A nanobody that settles on this surface has to satisfy two kinds of chemistry at once. Part of the site is greasy: isoleucine, alanine, phenylalanine, leucine and tryptophan side chains offer packing but nothing to hydrogen-bond with. Woven among them are threonines, asparagines, lysines and a glutamate, along with stretches of strand and loop whose backbone groups can pair with a partner. A side chain that suits one patch may be a poor neighbour for the next, only a residue away.

The target is a response regulator from Arcticibacter, possibly a single domain of it; such proteins are the receiving partners in bacterial two-component signalling. Complexes and verdicts alike were computed, each variant being judged by scoring its predicted interface, and nothing was measured. Whether any of these designs really binds is unknown.

Target sequence: MREIILVDDEPLINKIHSMLLKSANTALQLSIFNDPTLGLIYVKSAPENKLVLLDINMPVMNAWDFLDNLEESSISIDVVILSSSINPEDITRAGTYKNIKGFLNKPLNKANIMWLINESGLVTELPSLGA

Starting nanobody: QVKLQESGGGLVQPGGSLRLSCASSVPVNSFQKMGWYRQAPGKQRELVAGISGNGDTRYADSVKGRFTISRDDAKNTVFLQMNSLTTEDTAVYYCNAALFFLGNIPFYWGQGTQVTVSS

Backbone model:
């Protein structure tokens, strides 16, 4: 089961989501980052066996800035984007990043949480055609 | 357990044609959107063509008039017909599918197929 990394600049949202995830599976390993810069440092130092829940709109460093940094550093880690409003342009843009597994509406509901728990147990890799 | 598998890539001369296939382990008419993205070395992955569940298509400006996306529900396959290829079309082509499920939009990716356009 993969560690789930919560990255959202709103501390209350991270707290609510961590409580919901823990109540669904008490054995989940969670790490919480209100500062996306610190979250980025953490995942880059040990990207294996992790799933990032990444808020789309954050001041200083939004989700796209976060993802661009992962791409520049050749970091392979699964990311799921959280948004209060999912629009077609964001869905298309997300497809330009190999790391993105999908979108979820914020706040998380029961179906989202069950899907995340199932994804945290999966190893899904996009093959790269040679370096 | 959705699996997507691309095929049909290869080496082709400029002006040539290729047809890419994306076979799905589940009915392709169950996806909200399917499509093709490509990534050239050192570049960010980009949308090439998309087809919605109701059959509406869209294309990147760089491929309009040359590429055609289509769906065959009986074969559970999405195709990309690529005509009038240029060296700028050289990339790994990835099949993508998006499923709307219980308020979520999970993405599924194939492993990619290399297309090389060179003289």

Numbers run sequentially along each chain, so they differ from the usual antibody schemes. In the starting model, the binder's framework residues Tyr37 and Trp109 lay against the target's Gly95, Gln44 hydrogen-bonded to Tyr97, Arg45 packed on Thr96 and Lys98, and Leu47 packed on Thr92. The rest of the contact came from the long CDR3 loop, binder residues 102 to 107, which ran past the target's helix residue Ile91, its strand from Gly102 to Asn105, and its helix residues Ala111, Asn112 and Trp115. This was the first baseline.

Round one made a single change near the end of CDR3, F107Y. The variant was inferior to the baseline by the score, so Phe107 stayed. That phenylalanine had packed on the target's Ile91, Ala94, Ile100, Lys101, Gly102 and Phe103, while its backbone paired with that of Lys101. For Tyr107 the prediction settled on no reliable placement. Tyrosine adds a hydroxyl to the same ring, and a polar group may have been unwelcome among these largely nonpolar neighbours.

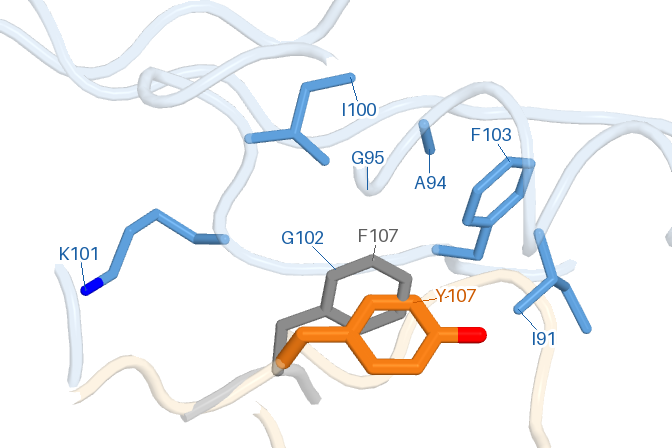
Close-up of F107Y, with the old side chain gray, the new one orange and the target's residues, including Ile91, Ala94, Lys101 and Phe103, blue; the variant is laid onto the earlier pose. Here and below, any dashes link polar atoms that lie close in one sampled model; the text counts only contacts that most of the models share.

Round two paired N104D with F107L, both in CDR3. Together they scored below the baseline, which was kept. Asn104 had packed on the target's Leu104 and Asn112 and hydrogen-bonded to Asn112; Phe107 had its broad set of contacts. Neither new residue could be placed with confidence. Aspartate brings a negative charge where a neutral amide had been, a possible cost beside Leu104, but the pair does not show which change mattered.

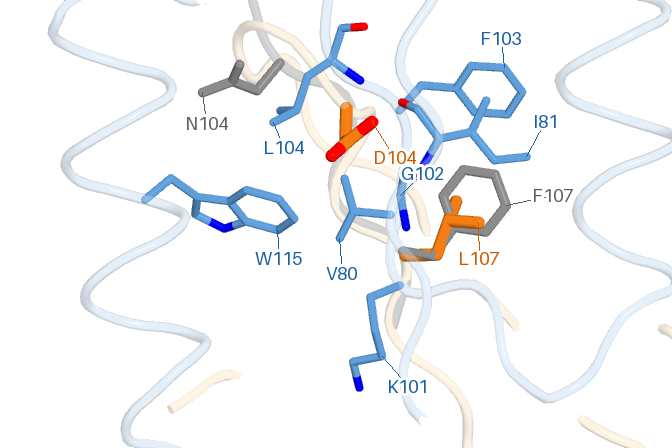
Close-up of N104D and F107L laid onto the earlier pose, with the target's Lys101, Phe103, Leu104 and Trp115 among the residues drawn.

In round three, N104S and I105G were introduced side by side in CDR3. By the score this variant, too, was inferior, and the baseline did not move. Ile105 had packed on the target's Ile86 and Ile91 and paired backbone to backbone with Phe103. Glycine has no side chain to fill that greasy spot, which probably hurt, though the serine at 104 changed at the same time and the model gave no dependable view of either.

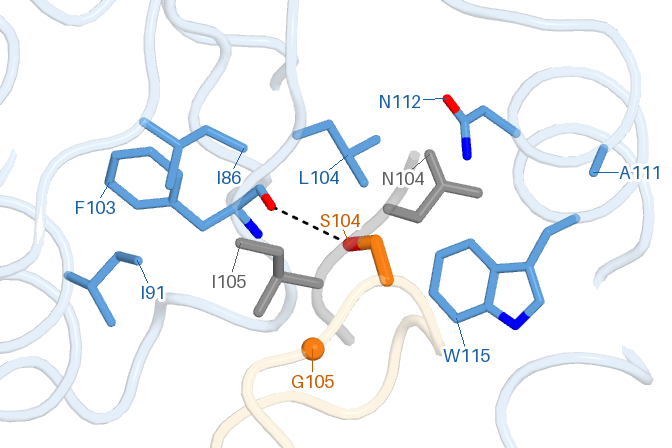
Close-up of N104S and I105G, with the target's Ile86, Ile91, Phe103, Leu104 and Asn112 among the residues drawn.

Round four tested G103T alone, in the middle of CDR3. It scored below the baseline, and Gly103 remained. The glycine had only brushed the target's Asn105 and Asn112, so little direct contact was at stake. Threonine's added bulk may not have fitted so close to the target, but its predicted position was too uncertain to confirm this.

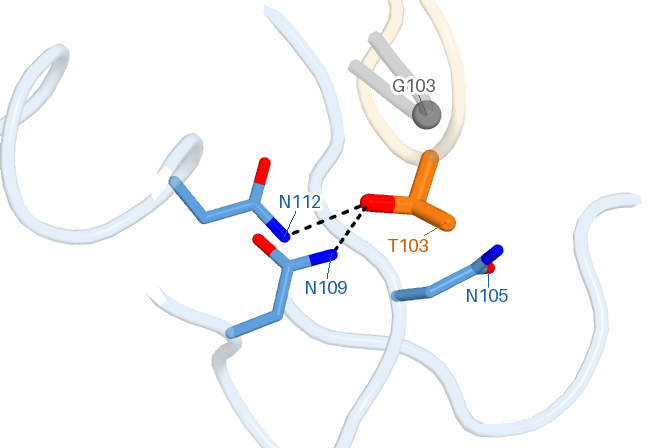
Close-up of G103T, with the target's Asn105, Asn109 and Asn112 drawn.

Round five joined N104G to F107L. This variant was superior by the score and became the new baseline, carrying Gly104 and Leu107 forward. On paper it gave things up: Gly104 merely grazed the target's Phe103, Leu104 and Asn105, and Leu107 packed on only Lys101 and Gly102, though its backbone pairing with Lys101 survived. In return, the binder's Lys33, in CDR1, hydrogen-bonded to Thr92, and Gly103 paired backbone to backbone with Asn105. Smaller side chains may have let the loop settle into these contacts. Round two had also contained F107L, so the comparison does isolate one point: beside Leu107, glycine was preferred to aspartate at 104.

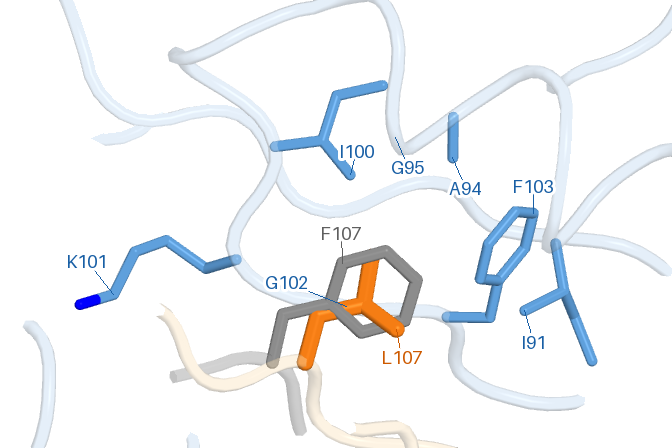
Close-up of F107L, with the target's Ile91, Ala94, Lys101, Gly102 and Phe103 among the residues drawn.

Round six combined R58E, in CDR2, with A98L, at the start of CDR3. The result scored below the baseline, so Arg58 and Ala98 were retained. Arg58 had formed a salt bridge with the target's Glu89 and a hydrogen bond to Thr92; Glu58 only skimmed Thr92. Placing a negative charge near Glu89 is a likely reason for the loss. Leu98 did pack on Ile91, and the binder's Phe101 and Tyr108 reached the target's Leu126, but Lys33 lost its bond to Thr92 and Leu107 its packing on Lys101.

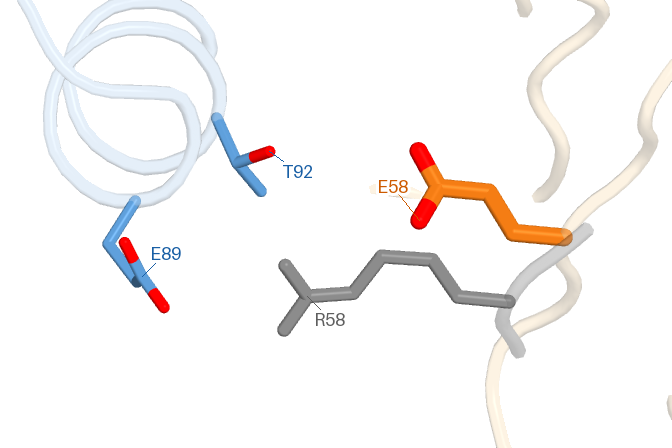
Close-up of R58E, with the target's Glu89 and Thr92 drawn.

Round seven changed three CDR3 positions: A98G, L102Y and L107W. By the score the variant was far inferior, and none of the three was adopted. Ala98 had lightly touched the target's Ile91, Leu102 had lightly touched Asn109, and Leu107 had sat against Lys101 and Gly102. No trustworthy arrangement emerged for the replacements. Two large aromatic rings may simply have been too much bulk for the loop, but blame cannot be divided among the three.

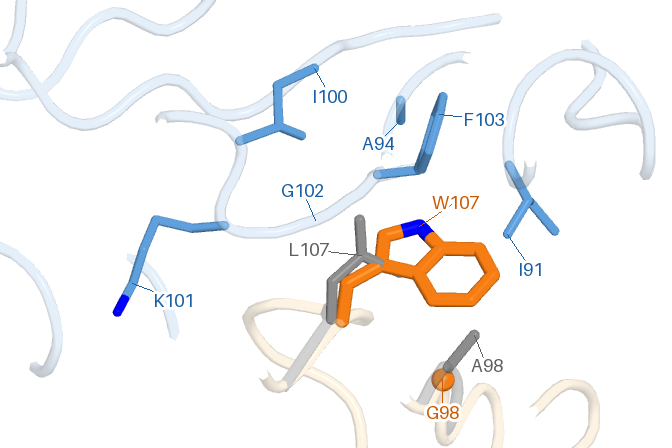
Close-up of A98G and L107W laid onto the earlier pose, with the target's Ile91, Ala94, Lys101 and Phe103 among the residues drawn.

Round eight brought in L102F and L107I. It scored below the baseline, which stood. The contacts do not explain why: Phe102 packed on the target's Ala111 and its backbone hydrogen-bonded to Asn112, Phe101 gained packing on Trp115, and Ile107 kept its backbone pairing with Lys101 while packing on Gly102 and Phe103. A fuller list of contacts did not bring a better predicted interface.

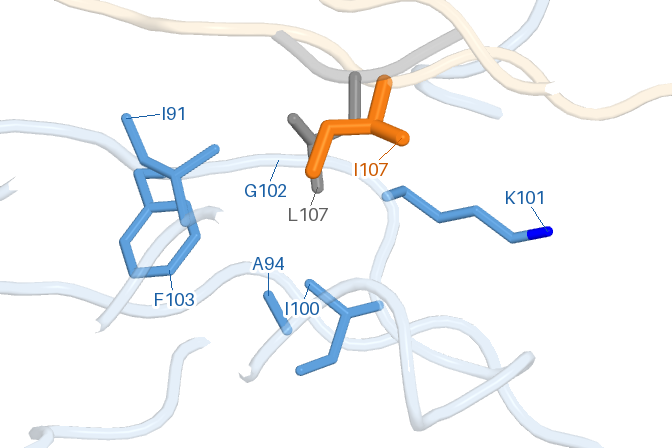
Close-up of L107I, with the target's Ile91, Ala94, Lys101, Gly102 and Phe103 among the residues drawn.

Round nine altered L102I, G104E and I105F together. The variant was far inferior by the score, leaving the baseline as it was. Gly104 had lain close to the target's Phe103, Leu104 and Asn105, and Ile105 had packed on Ile86 and Ile91. The new side chains had no clear predicted positions. Extra size at 104 and 105, with a charge at 104, plausibly disturbed a close fit, but the three effects remain tangled.

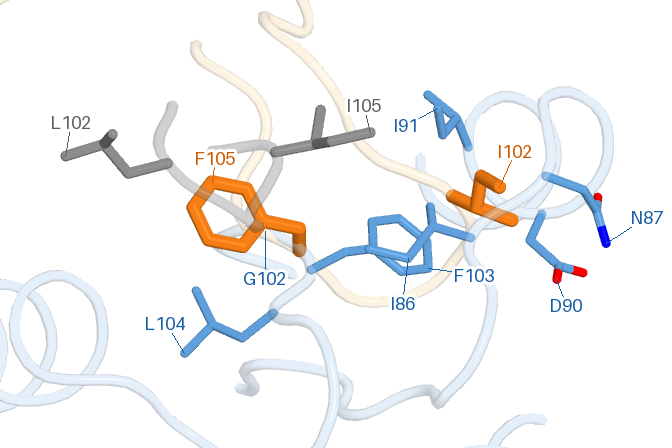
Close-up of L102I and I105F laid onto the earlier pose, with the target's Ile86, Ile91, Phe103 and Leu104 among the residues drawn.

In round ten the changes were L102Y and L107R. This pair scored far below the baseline, and both leucines stayed. Leu107 had packed on the target's Lys101 and Gly102. Arginine there would carry a positive charge towards a lysine, a probable source of repulsion, although the model was too unsure to show where it went. Tyr102 may have contributed as well.

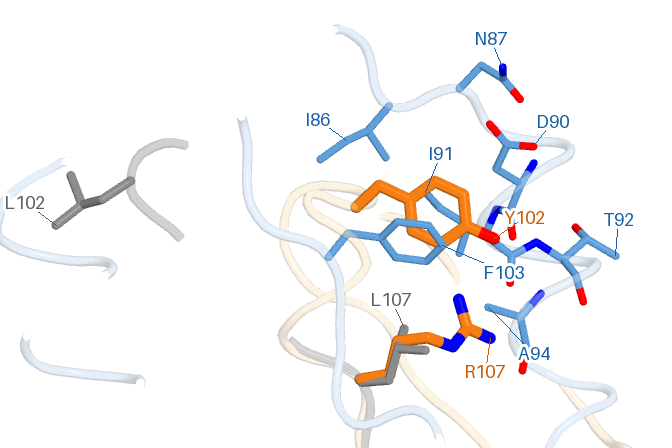
Close-up of L102Y and L107R laid onto the earlier pose, with the target's Ile91, Thr92, Ala94 and Phe103 among the residues drawn.

Round eleven returned to the middle of CDR3 with one change, G103L. By the score it was far inferior, so Gly103 held its place. In the baseline this glycine paired backbone to backbone with the target's Asn105. Leucine's much larger side chain may have been incompatible with that close approach, and no firm pose was predicted. As a single change, its poor result belongs to this position alone.

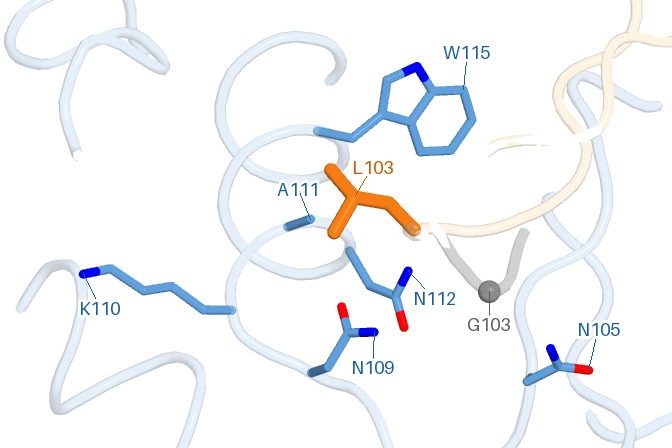
Close-up of G103L laid onto the earlier pose, with the target's Asn105, Asn109, Ala111 and Asn112 among the residues drawn.

Round twelve tried L107I by itself. The variant was inferior to the baseline by the score, and Leu107 was kept. Leucine and isoleucine are equally greasy and have the same number of atoms, so the difference probably lies in shape: isoleucine branches nearer the backbone, beside the pairing with the target's Lys101. The new contacts could not be read reliably.

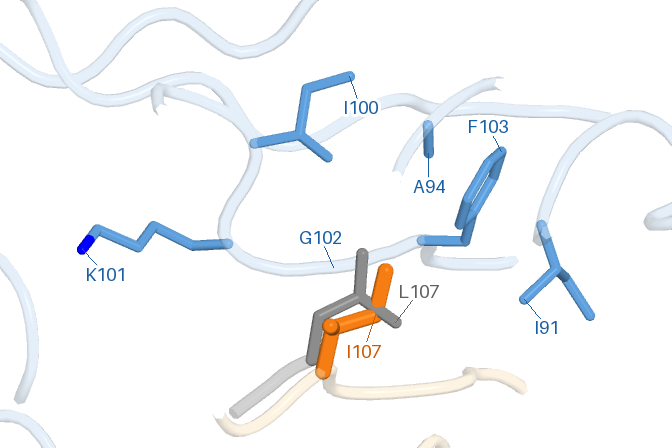
Close-up of L107I, with the target's Ile91, Ala94, Lys101, Gly102 and Phe103 among the residues drawn.

Round thirteen put A98V and L102S into CDR3. The pair was superior by the score, and Val98 and Ser102 joined the baseline. Val98 packed on the target's Ile91, which Ala98 had barely reached; a slightly larger nonpolar side chain suits that neighbour. Ser102 still only brushed Asn109 and Ala111. Around them, Phe101 gained packing on Trp115, and Leu107 exchanged Lys101 for Ala94 and Phe103. The gain belongs to the pair, not to either change.

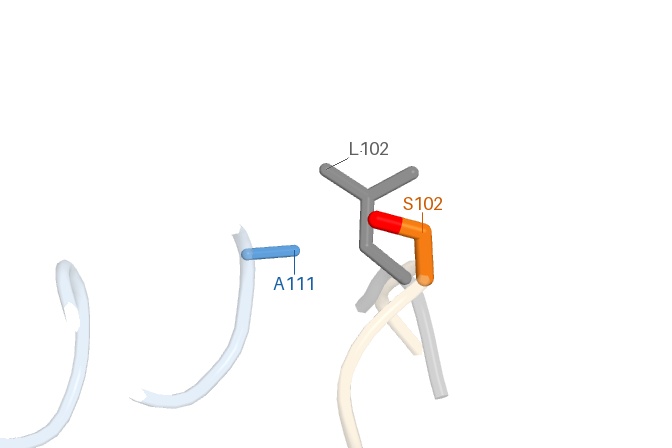
Close-up of L102S, with the target's Ala111 drawn.

Round fourteen made one change, P106E, late in CDR3. It scored far below the baseline, and Pro106 stayed. Proline had packed on the target's Trp115. Glutamate kept that packing and even added a hydrogen bond to Trp115, but it also came close to Glu119. Repulsion between the two negative charges is the likeliest reason, and Leu107 lost its packing on Ala94 too.

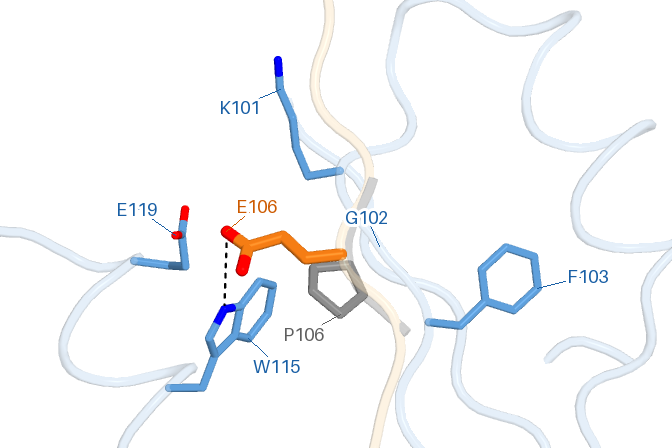
Close-up of P106E, with the target's Trp115, Glu119 and Phe103 among the residues drawn.

Round fifteen made three changes: D56I in CDR2, with I105V and P106L in CDR3. The variant was superior by the score, and all three were carried forward. Residue 56 had no steady target contact before or after. Val105 kept the packing on the target's Ile86 and Ile91 and the backbone pairing with Phe103, while Leu106 still packed on Trp115. The backbone of Ser102 also gained a hydrogen bond to Asn109. Nonpolar character was preserved at 105 and 106, but the contacts do not reveal which change helped.

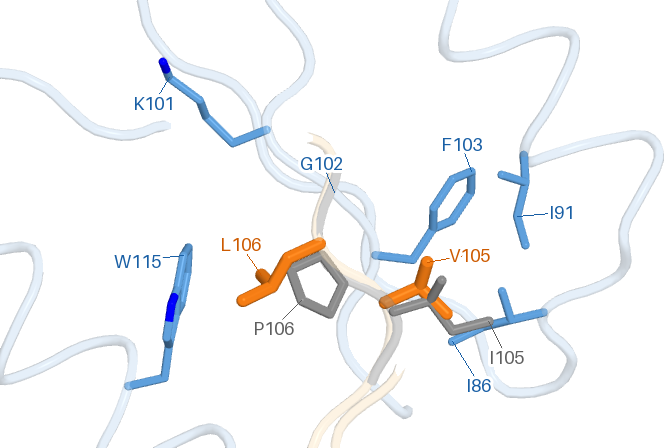
Close-up of I105V and P106L, with the target's Ile86, Ile91, Phe103 and Trp115 among the residues drawn.

Round sixteen changed one CDR1 residue, F31L. It scored above the baseline, and Leu31 was adopted. Neither side chain steadily touched the target. Elsewhere, the side chain of Ser102 now hydrogen-bonded to the target's Asn109 and its backbone to Asn112, replacing backbone bonds to Asn105 and Asn109, while Phe100 lost its packing on Ile91. How a residue away from the interface led to this is not explained by the contacts.

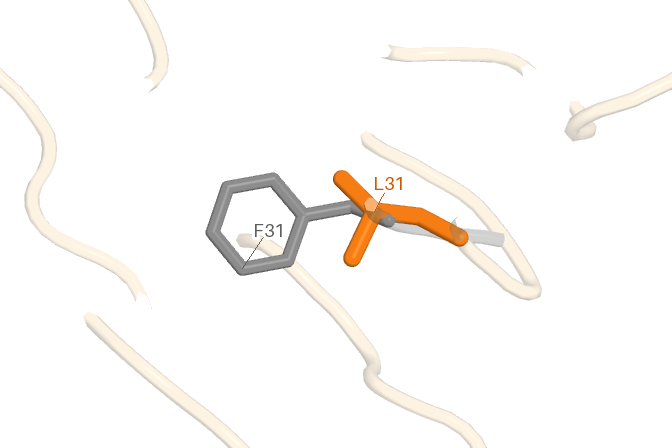
Close-up of F31L, where no target residue is near enough to be drawn.

Round seventeen combined K33L in CDR1 with F101M and L107M in CDR3. By the score it was inferior, and the baseline was unchanged. Leu33 could not replace the hydrogen bond Lys33 had made to the target's Thr92. Met101 packed on Ala111 but gave up Leu104, Asn112 and Trp115. Met107 kept the backbone pairing with Lys101 and packed on Ile100. Arg58's salt bridge with Glu89 and Val98's packing on Ile91 also disappeared. The lost polar contacts probably counted, but the three changes cannot be separated.

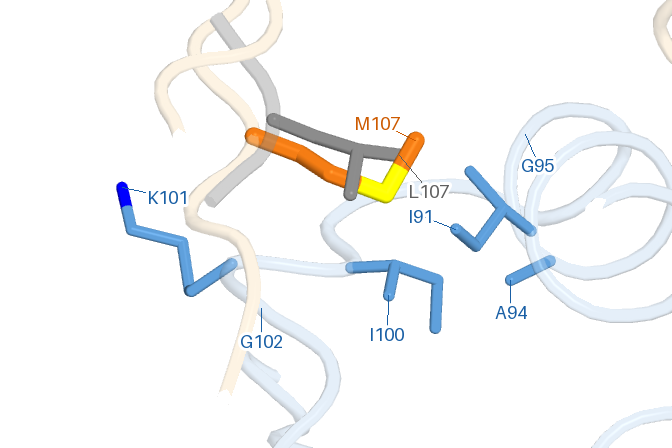
Close-up of L107M, with the target's Ile91, Ala94, Ile100, Lys101 and Gly102 among the residues drawn.

Round eighteen set K33S beside G104S. The variant scored far below the baseline, so Lys33 and Gly104 remained. Ser33, too short to stand in for lysine, made no steady contact with the target's Thr92. Ser104 stayed near Phe103 and Leu104, but the whole predicted pose shifted. With it went Phe101's packing on Leu104, Ser102's backbone bond to Asn112 and Gly103's backbone pairing with Asn105. Either change, or both, could lie behind the shift.

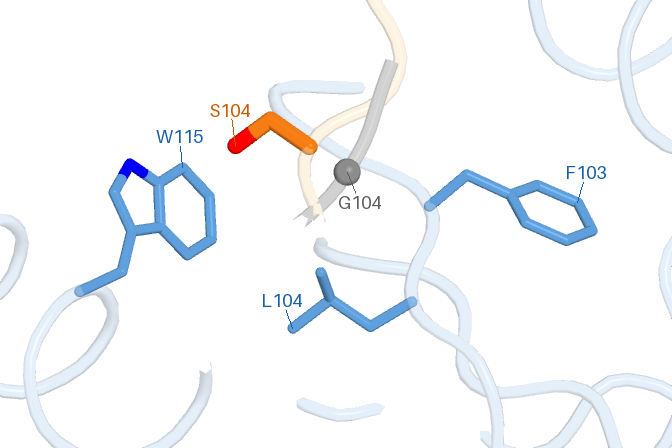
Close-up of G104S, with the old binder laid onto the new pose and the target's Phe103, Leu104 and Trp115 drawn.

The best design was therefore the baseline left by round sixteen, carrying F31L, D56I, A98V, L102S, N104G, I105V, P106L and F107L. It was far superior to the starting nanobody by the score, and its interface was predicted with confidence.

Final design: QVKLQESGGGLVQPGGSLRLSCASSVPVNSLQKMGWYRQAPGKQRELVAGISGNGITRYADSVKGRFTISRDDAKNTVFLQMNSLTTEDTAVYYCNAVLFFSGGVLLYWGQGTQVTVSS

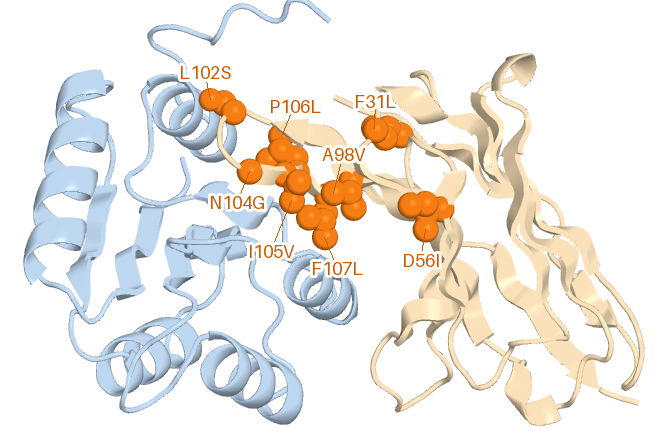
The whole final complex, with the target pale blue, the binder pale orange and the side chains that differ from the start shown as orange spheres.

What this target wants from a binder, as far as the predictions favor anything, is a slim CDR3 that follows the strand from Gly102 to Asn105 and fills the greasy spots beside it. Position 103 gives the clearest lesson: keep glycine, since threonine and leucine each failed alone. Glycine was also favored at 104, where aspartate was the poorer choice beside Leu107; serine and glutamate appeared only in losing combinations.

At 107, leucine served best in the later designs. Isoleucine lost on its own, while tryptophan, arginine and methionine lost in company. At 105, a medium-sized nonpolar residue such as valine or isoleucine fits the target's Ile86, Ile91 and Phe103; glycine and phenylalanine fared badly, though never alone. At 106, a nonpolar side chain against Trp115 is favored, and a negative charge near Glu119 should be avoided. Valine at 98 and serine at 102 arrived together, so their separate worth is unproven. Phe101 is worth keeping for its contacts with Leu104, Asn112 and Trp115, though its only replacement came with other changes.

Around the loop, the predictions favor a positive charge at 58 to meet Glu89 and a lysine at 33 to reach Thr92, again with the caution that their replacements were tested only in combinations. The framework residues Tyr37, Gln44, Arg45, Leu47 and Trp109 supply the remaining contacts around Thr92, Gly95, Thr96 and Lys98; none was varied, so their importance is presumed, not tested. Leu31 and Ile56 are reminders that a change can accompany a better score without touching the target, and that a longer list of contacts is not by itself a better interface.